Interviewer: The target is a DUF2787 domain-containing protein from Vibrionaceae.

Target sequence: MKRELLVHGKDLALPKSLHRHLEVVLDSFSLRADINRLSVNFRDISYYHRREGLHPVEMRFERDEDNRHIWKLVFIASFSYPDEHSPNVAPELYFNFKRGWFYQPDIQGCELARPQVIDLFTSWALAFCRQLRNQHFDDISANEIRT

Starting minibinder: SSQEFADYFSDLLDSEGGGGGQEEIKEELKEMAFHSPFLRSLVRSIRDRIEEAINSGTLSPRKRRKFEKAYDILAEALEEAEEEAEEEEEEEQ

A model of the two together, with the target as the first chain:
């Protein structure tokens, strides 16, 4: 059965392109029937080795309680190296659709529906979709999460 | 600002209502912290941002208590995630 994506939140919709791409990504995984939560990681391996390329992205999905073919987007997190000396990536953007909040370490968080946050997310999402279409992420993987 | 975020995050916890909503959010944060080091650092970053707001020096007593409650939820989620990781390692032996 084809997997369907829904997004939480009454005031924010995914750009149509992002919605369709994420449904394709979700359909590409073999998932256990008893798993209700999933993280999908989008990586460009060269970013970790050379600090060049695409920032890693993690998306969290959870299965709808009533319709087992429906998955709901919980959050999108983007990561980057904070400076040239940091040994590990750290969070740079966090969009929580389930709880309706946004966080960014350098500026601060706020409600997801704030116009400036919507503009940021829309710009980010369009760039991300371009990267997916052009197959710039070389490692897209799912991690099933036990409840 | 740290105070603006702390205020919003604290209100999110309060608006989710009684203990049930707050407990659900704590469990979500705990799971994030347990799942990966990178998501753990996100939860830690949020906690630290709230701590900065608490230490900013010009809070009403009501707002200070509200921020401290939010800090405690995050700190507890982080502590519980670490305890569960230790328990899992012991069970594998």

All structures and outcomes here come from computation, not from experimental measurement.

What does Y8→H/E31→Y/H35→S do to the binder?

Designer: It ranks lower. Originally, Y8 rests against target W101, C110 and E111, E31 pairs with target R60, and H35 hydrogen-bonds to target E58. The variant has no reliable docking arrangement, and no single replacement can be blamed.

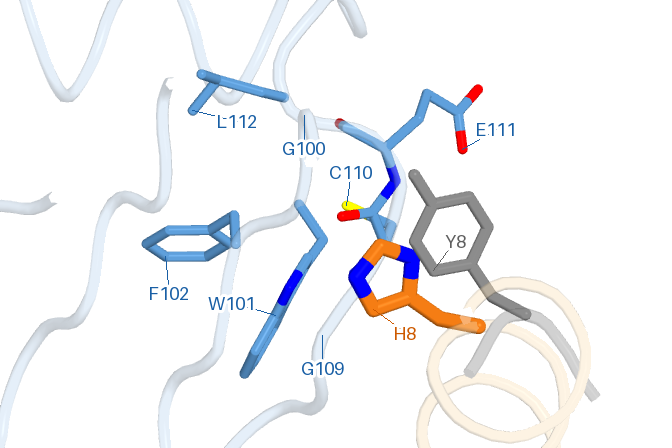
Y8→H overlaid on the earlier pose near target G100, W101, C110 and E111, with the old side chain gray, the new orange and target residues blue. Here and below, any dashes link polar atoms that lie close in one sampled model; a bond that most other predictions lack is treated as absent in the text.

Interviewer: What about S41→Q, in binder helix 3?

Designer: It is predicted to be tolerated, leaving the incumbent in place. Serine only grazes target A90 and P91, and glutamine merely adds a brush with V89, suggesting a peripheral position.

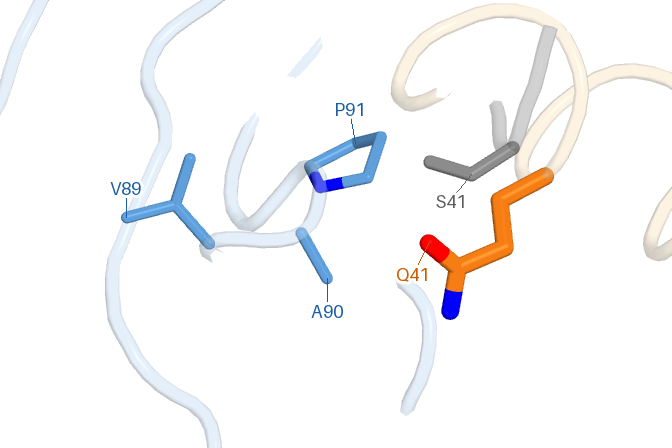
S41→Q beside target V89, A90 and P91.

Interviewer: And E16→R/L39→V?

Designer: The pair is predicted to be damaging. Binder E16 forms a salt bridge with target R99, while L39 lies against target E58 and F75. Charge reversal or valine's shorter reach could hurt, but the new placement is too uncertain to tell.

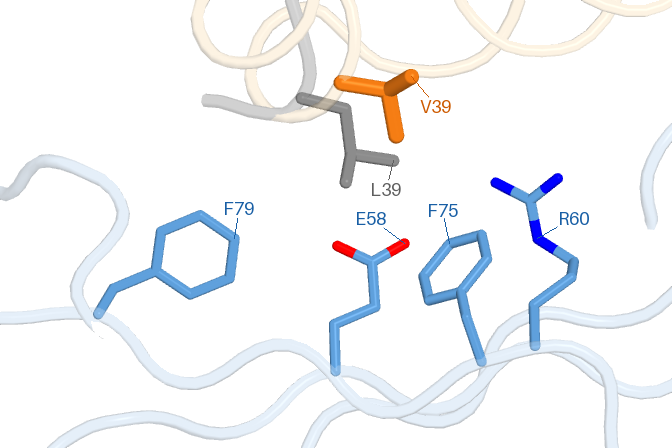
L39→V superimposed on the earlier pose near target E58, F75 and F79.

Interviewer: How does F5→Y fare in binder helix 1?

Designer: It ranks lower. The phenylalanine nestles among target W101, Y103, Q108 and G109. Tyrosine yields no dependable pose, perhaps because that site accommodates an extra hydroxyl poorly.

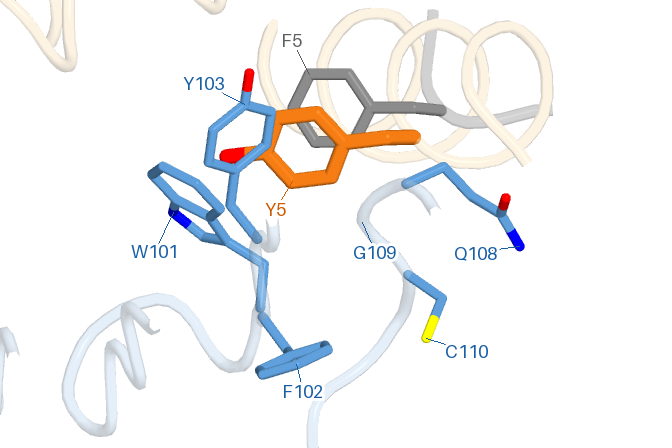
F5→Y laid onto the earlier pose among target W101, Y103, Q108 and G109.

Interviewer: And F5→K?

Designer: Lysine is also predicted to be damaging, with docking unresolved. A flexible, charged chain is presumably a poor substitute for a flat ring against the target's aromatics.

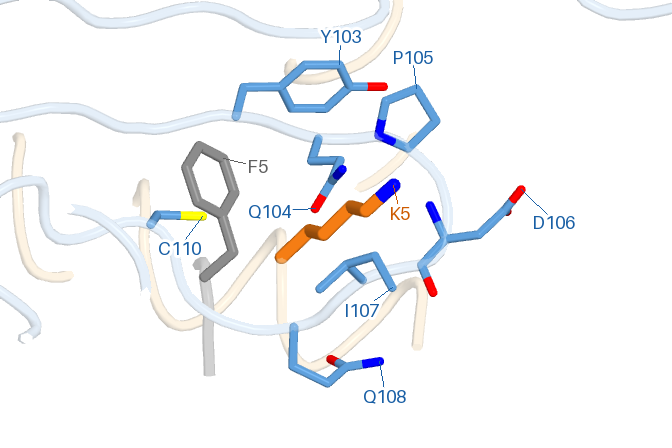
F5→K near target Y103, P105 and Q108.

Interviewer: What happens with F5→Y/L12→F/I25→Y?

Designer: The trio ranks lower. Binder L12 and I25 both lean on target R99, with L12 also meeting W101. No trustworthy pose emerges, and since F5→Y already hurts alone, this says little about the other two.

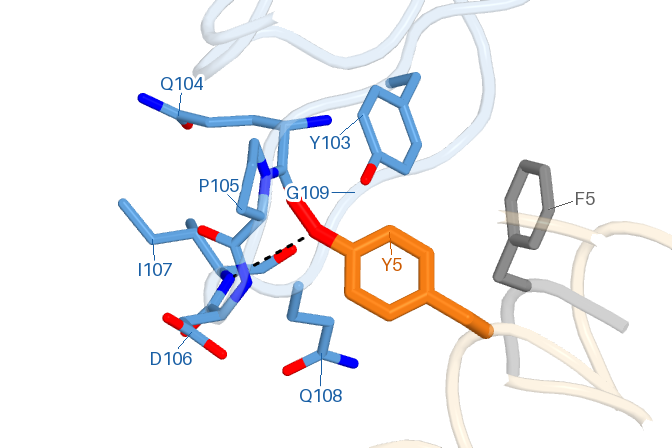
F5→Y near target Y103, Q108 and G109.

Interviewer: How about Y8→F/R49→D?

Designer: This ranks far higher and becomes the incumbent. Binder F8 gives up tyrosine's hydrogen bond to the target G100 backbone but stays against W101, C110 and E111. In helix 3, R49 lay along target Y103 and P105; D49 instead hydrogen-bonds to Y103 and touches Q108. Binder S36 also gains a hydrogen bond to target E58. A nonpolar ring and a shorter acceptor may suit these sites, though their contributions cannot be separated.

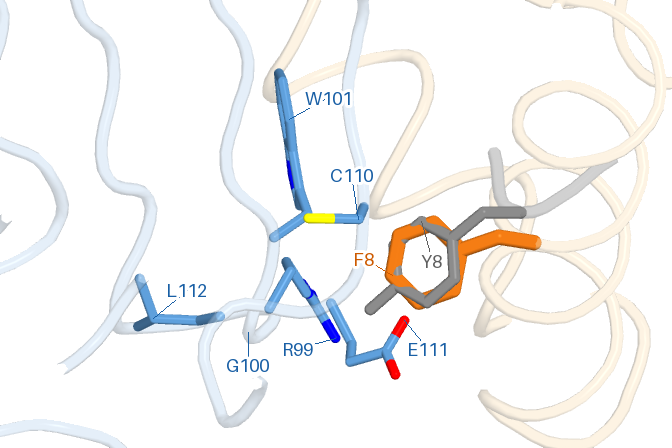
Y8→F beside target G100, W101, C110 and E111.

Interviewer: From there, F5→N/F8→A/E24→A?

Designer: It is predicted to be severely damaging, and the binder cannot be placed with confidence. Both rings covering the target from Y103 to E111 and W101 disappear, as does the acid pairing with target R99. Lost packing is a plausible cause.

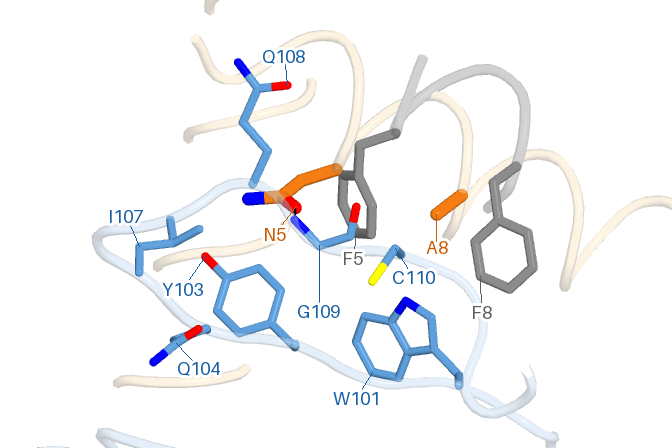
F5→N/F8→A near target W101, Y103, Q108 and C110.

Interviewer: What does F5→V do by itself?

Designer: It ranks far lower. Valine still touches target Y103 and Q108 but misses G109, and binder S2 and D49 lose their contacts with Q108. Being hydrophobic seems insufficient here; phenylalanine's size and shape probably matter.

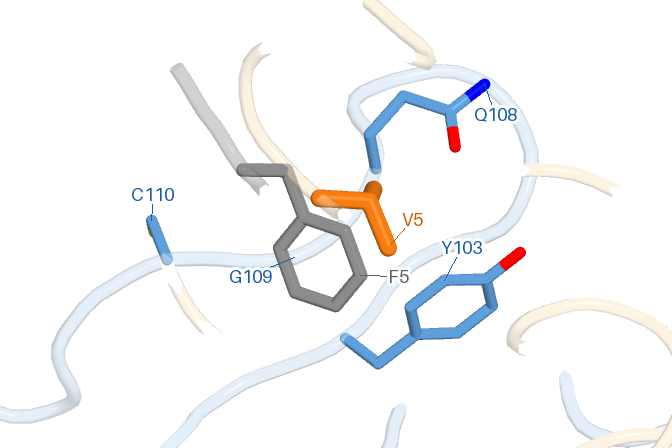
F5→V beside target Y103, Q108 and G109.

Interviewer: And E31→S, in binder helix 2?

Designer: That is predicted to be advantageous, and it carries forward. In the incumbent, glutamate bridges to target R37 and R60 and touches I145, whereas serine just hydrogen-bonds to R60. The contacts alone don't explain the gain, though a shorter side chain may fit more comfortably.

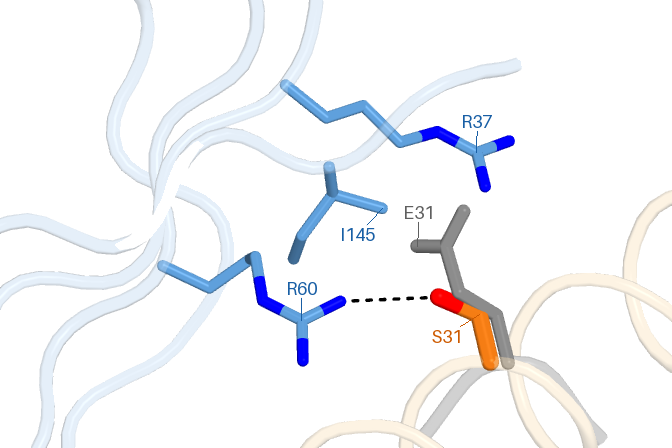
E31→S near target R37, R60 and I145.

Interviewer: What comes of M32→Q/E52→K?

Designer: The design ranks much lower, with no credible pose. Binder M32 sits against target F75 and Y94, while E52 scarcely reaches target Q108. Putting a polar amide on that aromatic patch is the likelier problem, but it isn't isolated.

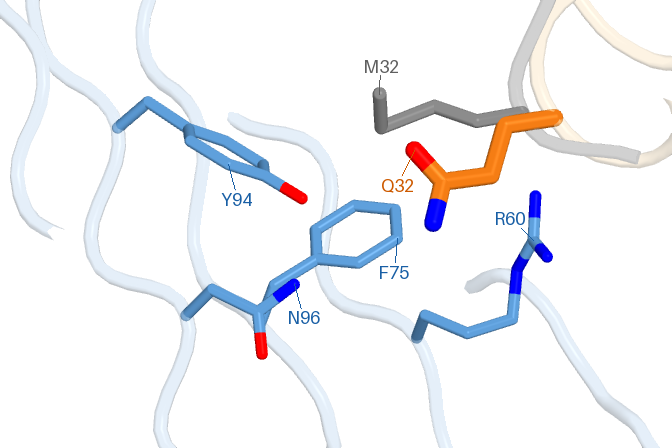
M32→Q near target F75 and Y94.

Interviewer: How does L12→F do alone?

Designer: It ranks lower. Like leucine, the ring contacts target R99 and W101. Binder I25 and L29 now reach W101, but I46 leaves it, and binder L39 leaves target Y94. The added bulk may unsettle neighbouring packing in this design.

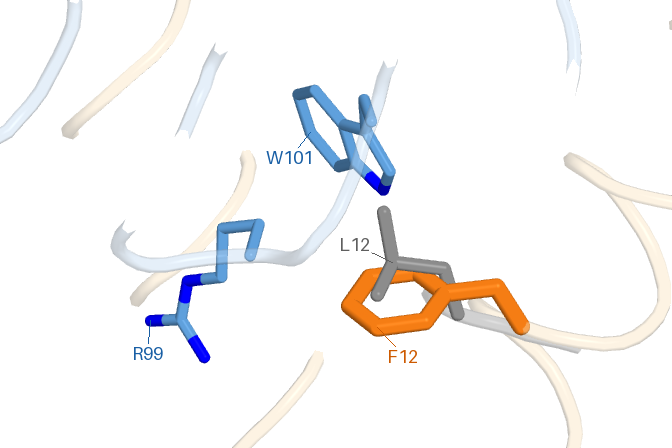
L12→F beside target R99 and W101.

Interviewer: And S2→Y/S31→E?

Designer: Together they are predicted to be strongly damaging. Binder position 2 trades a backbone hydrogen bond with target Q108 for packing against it. E31 regains a salt bridge to target R60, but binder S36 loses its hydrogen bonds to target E58 and R60. This fits glutamate's earlier disadvantage, although tyrosine may contribute.

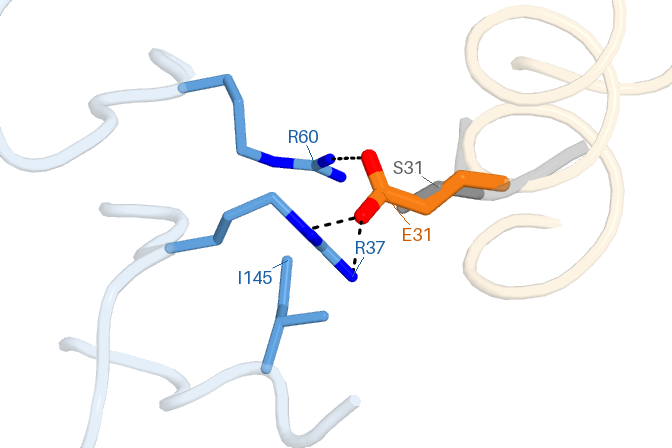
S31→E near target R37, R60 and I145.

Interviewer: What about S31→D/F38→L/I46→M?

Designer: This step ranks higher, giving a new incumbent. Binder D31 forms salt bridges with target R37 and R60, offering charge on a shorter chain than glutamate. L38 keeps target F79 but releases N88 and V89. M46 swaps target W101 for Y94, stays against Y103 and adds a backbone hydrogen bond there. The pose also shifts, letting binder S1 pair backbone to backbone with target D106 and I107, so the credit belongs to the set.

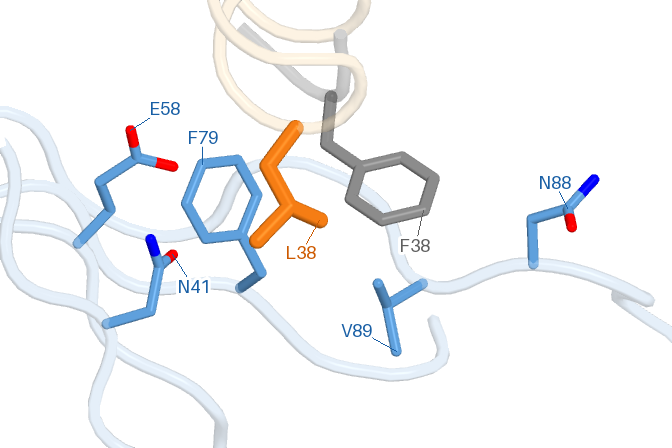
F38→L near target F79, N88 and V89.

Interviewer: How does L39→M/S45→H/E52→K compare?

Designer: It is predicted to be tolerated, so the incumbent stays. Binder M39 extends leucine's contacts to target A77, F79 and Y94. H45 reaches target P105 but loses serine's side-chain hydrogen bond to Y103. K52 turns a like-charge approach to target D106 into a salt bridge, while binder S1 loses its backbone bond there. Gains and losses may cancel.

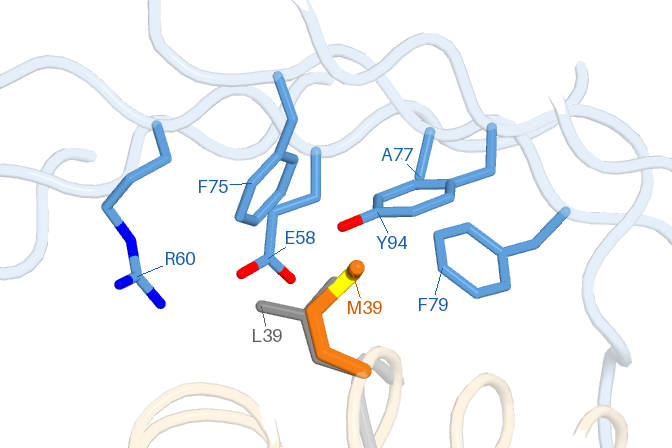
L39→M among target E58, F75, A77, F79 and Y94.

Interviewer: And L12→F/S45→H?

Designer: The ranking is essentially unchanged, and neither is kept. Binder F12 adds target R99 to its W101 contact, and H45 again trades a hydrogen bond for target P105. Binder M46 loses target Y94, and S1 loses target D106. The earlier cost of F12 may therefore depend on its surroundings.

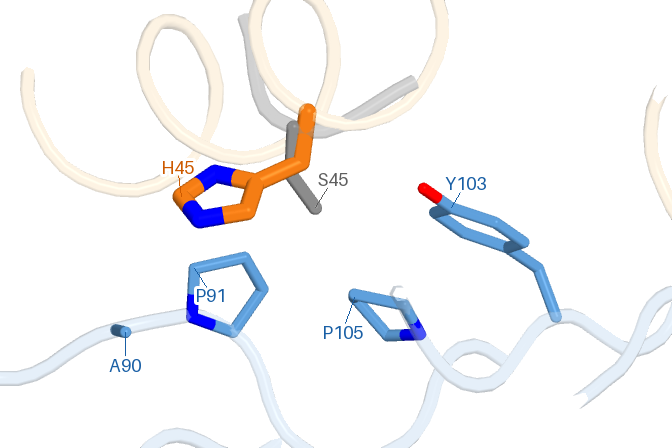
S45→H beside target P91, Y103 and P105.

Interviewer: Which design is best overall?

Designer: The one carrying Y8→F/E31→D/F38→L/I46→M/R49→D. It ranks far higher than the start and has a confidently predicted interface.

Final sequence: SSQEFADFFSDLLDSEGGGGGQEEIKEELKDMAFHSPLLRSLVRSMRDDIEEAINSGTLSPRKRRKFEKAYDILAEALEEAEEEAEEEEEEEQ

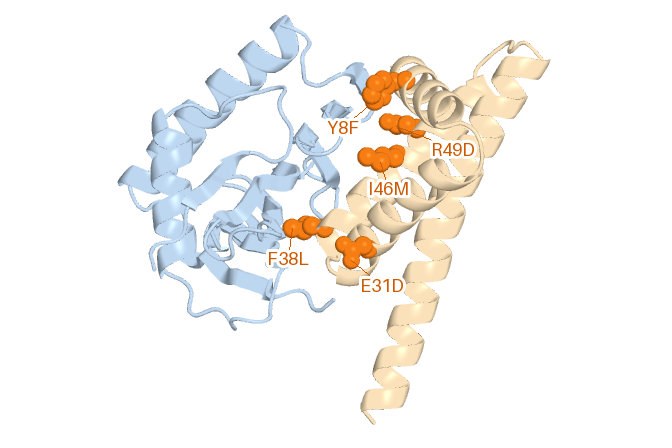
The whole final complex, with the target pale blue, the binder pale orange and side chains differing from the start as orange spheres.

Interviewer: What does this target want from a binder?

Designer: The predictions favor nonpolar cover for its exposed aromatics. Binder F5 sits on target Y103 and G109, while F8, F9, L12 and I25 surround target W101. Binder M32, L38, L39, L42 and M46 cover target F75, F79, P91, Y94 and Y103.

Around that core, they favor a short side chain at binder 31, serine or aspartate, facing target R60. Binder E28 pairs with target K98 and R99, S36 hydrogen-bonds to target E58, and S45 and D49 hydrogen-bond to target Y103.

They argue against tyrosine, lysine or valine at binder 5, glutamate at 31 and, less certainly, a polar residue at 32. Extra contacts or salt bridges alone do not guarantee stronger predicted binding.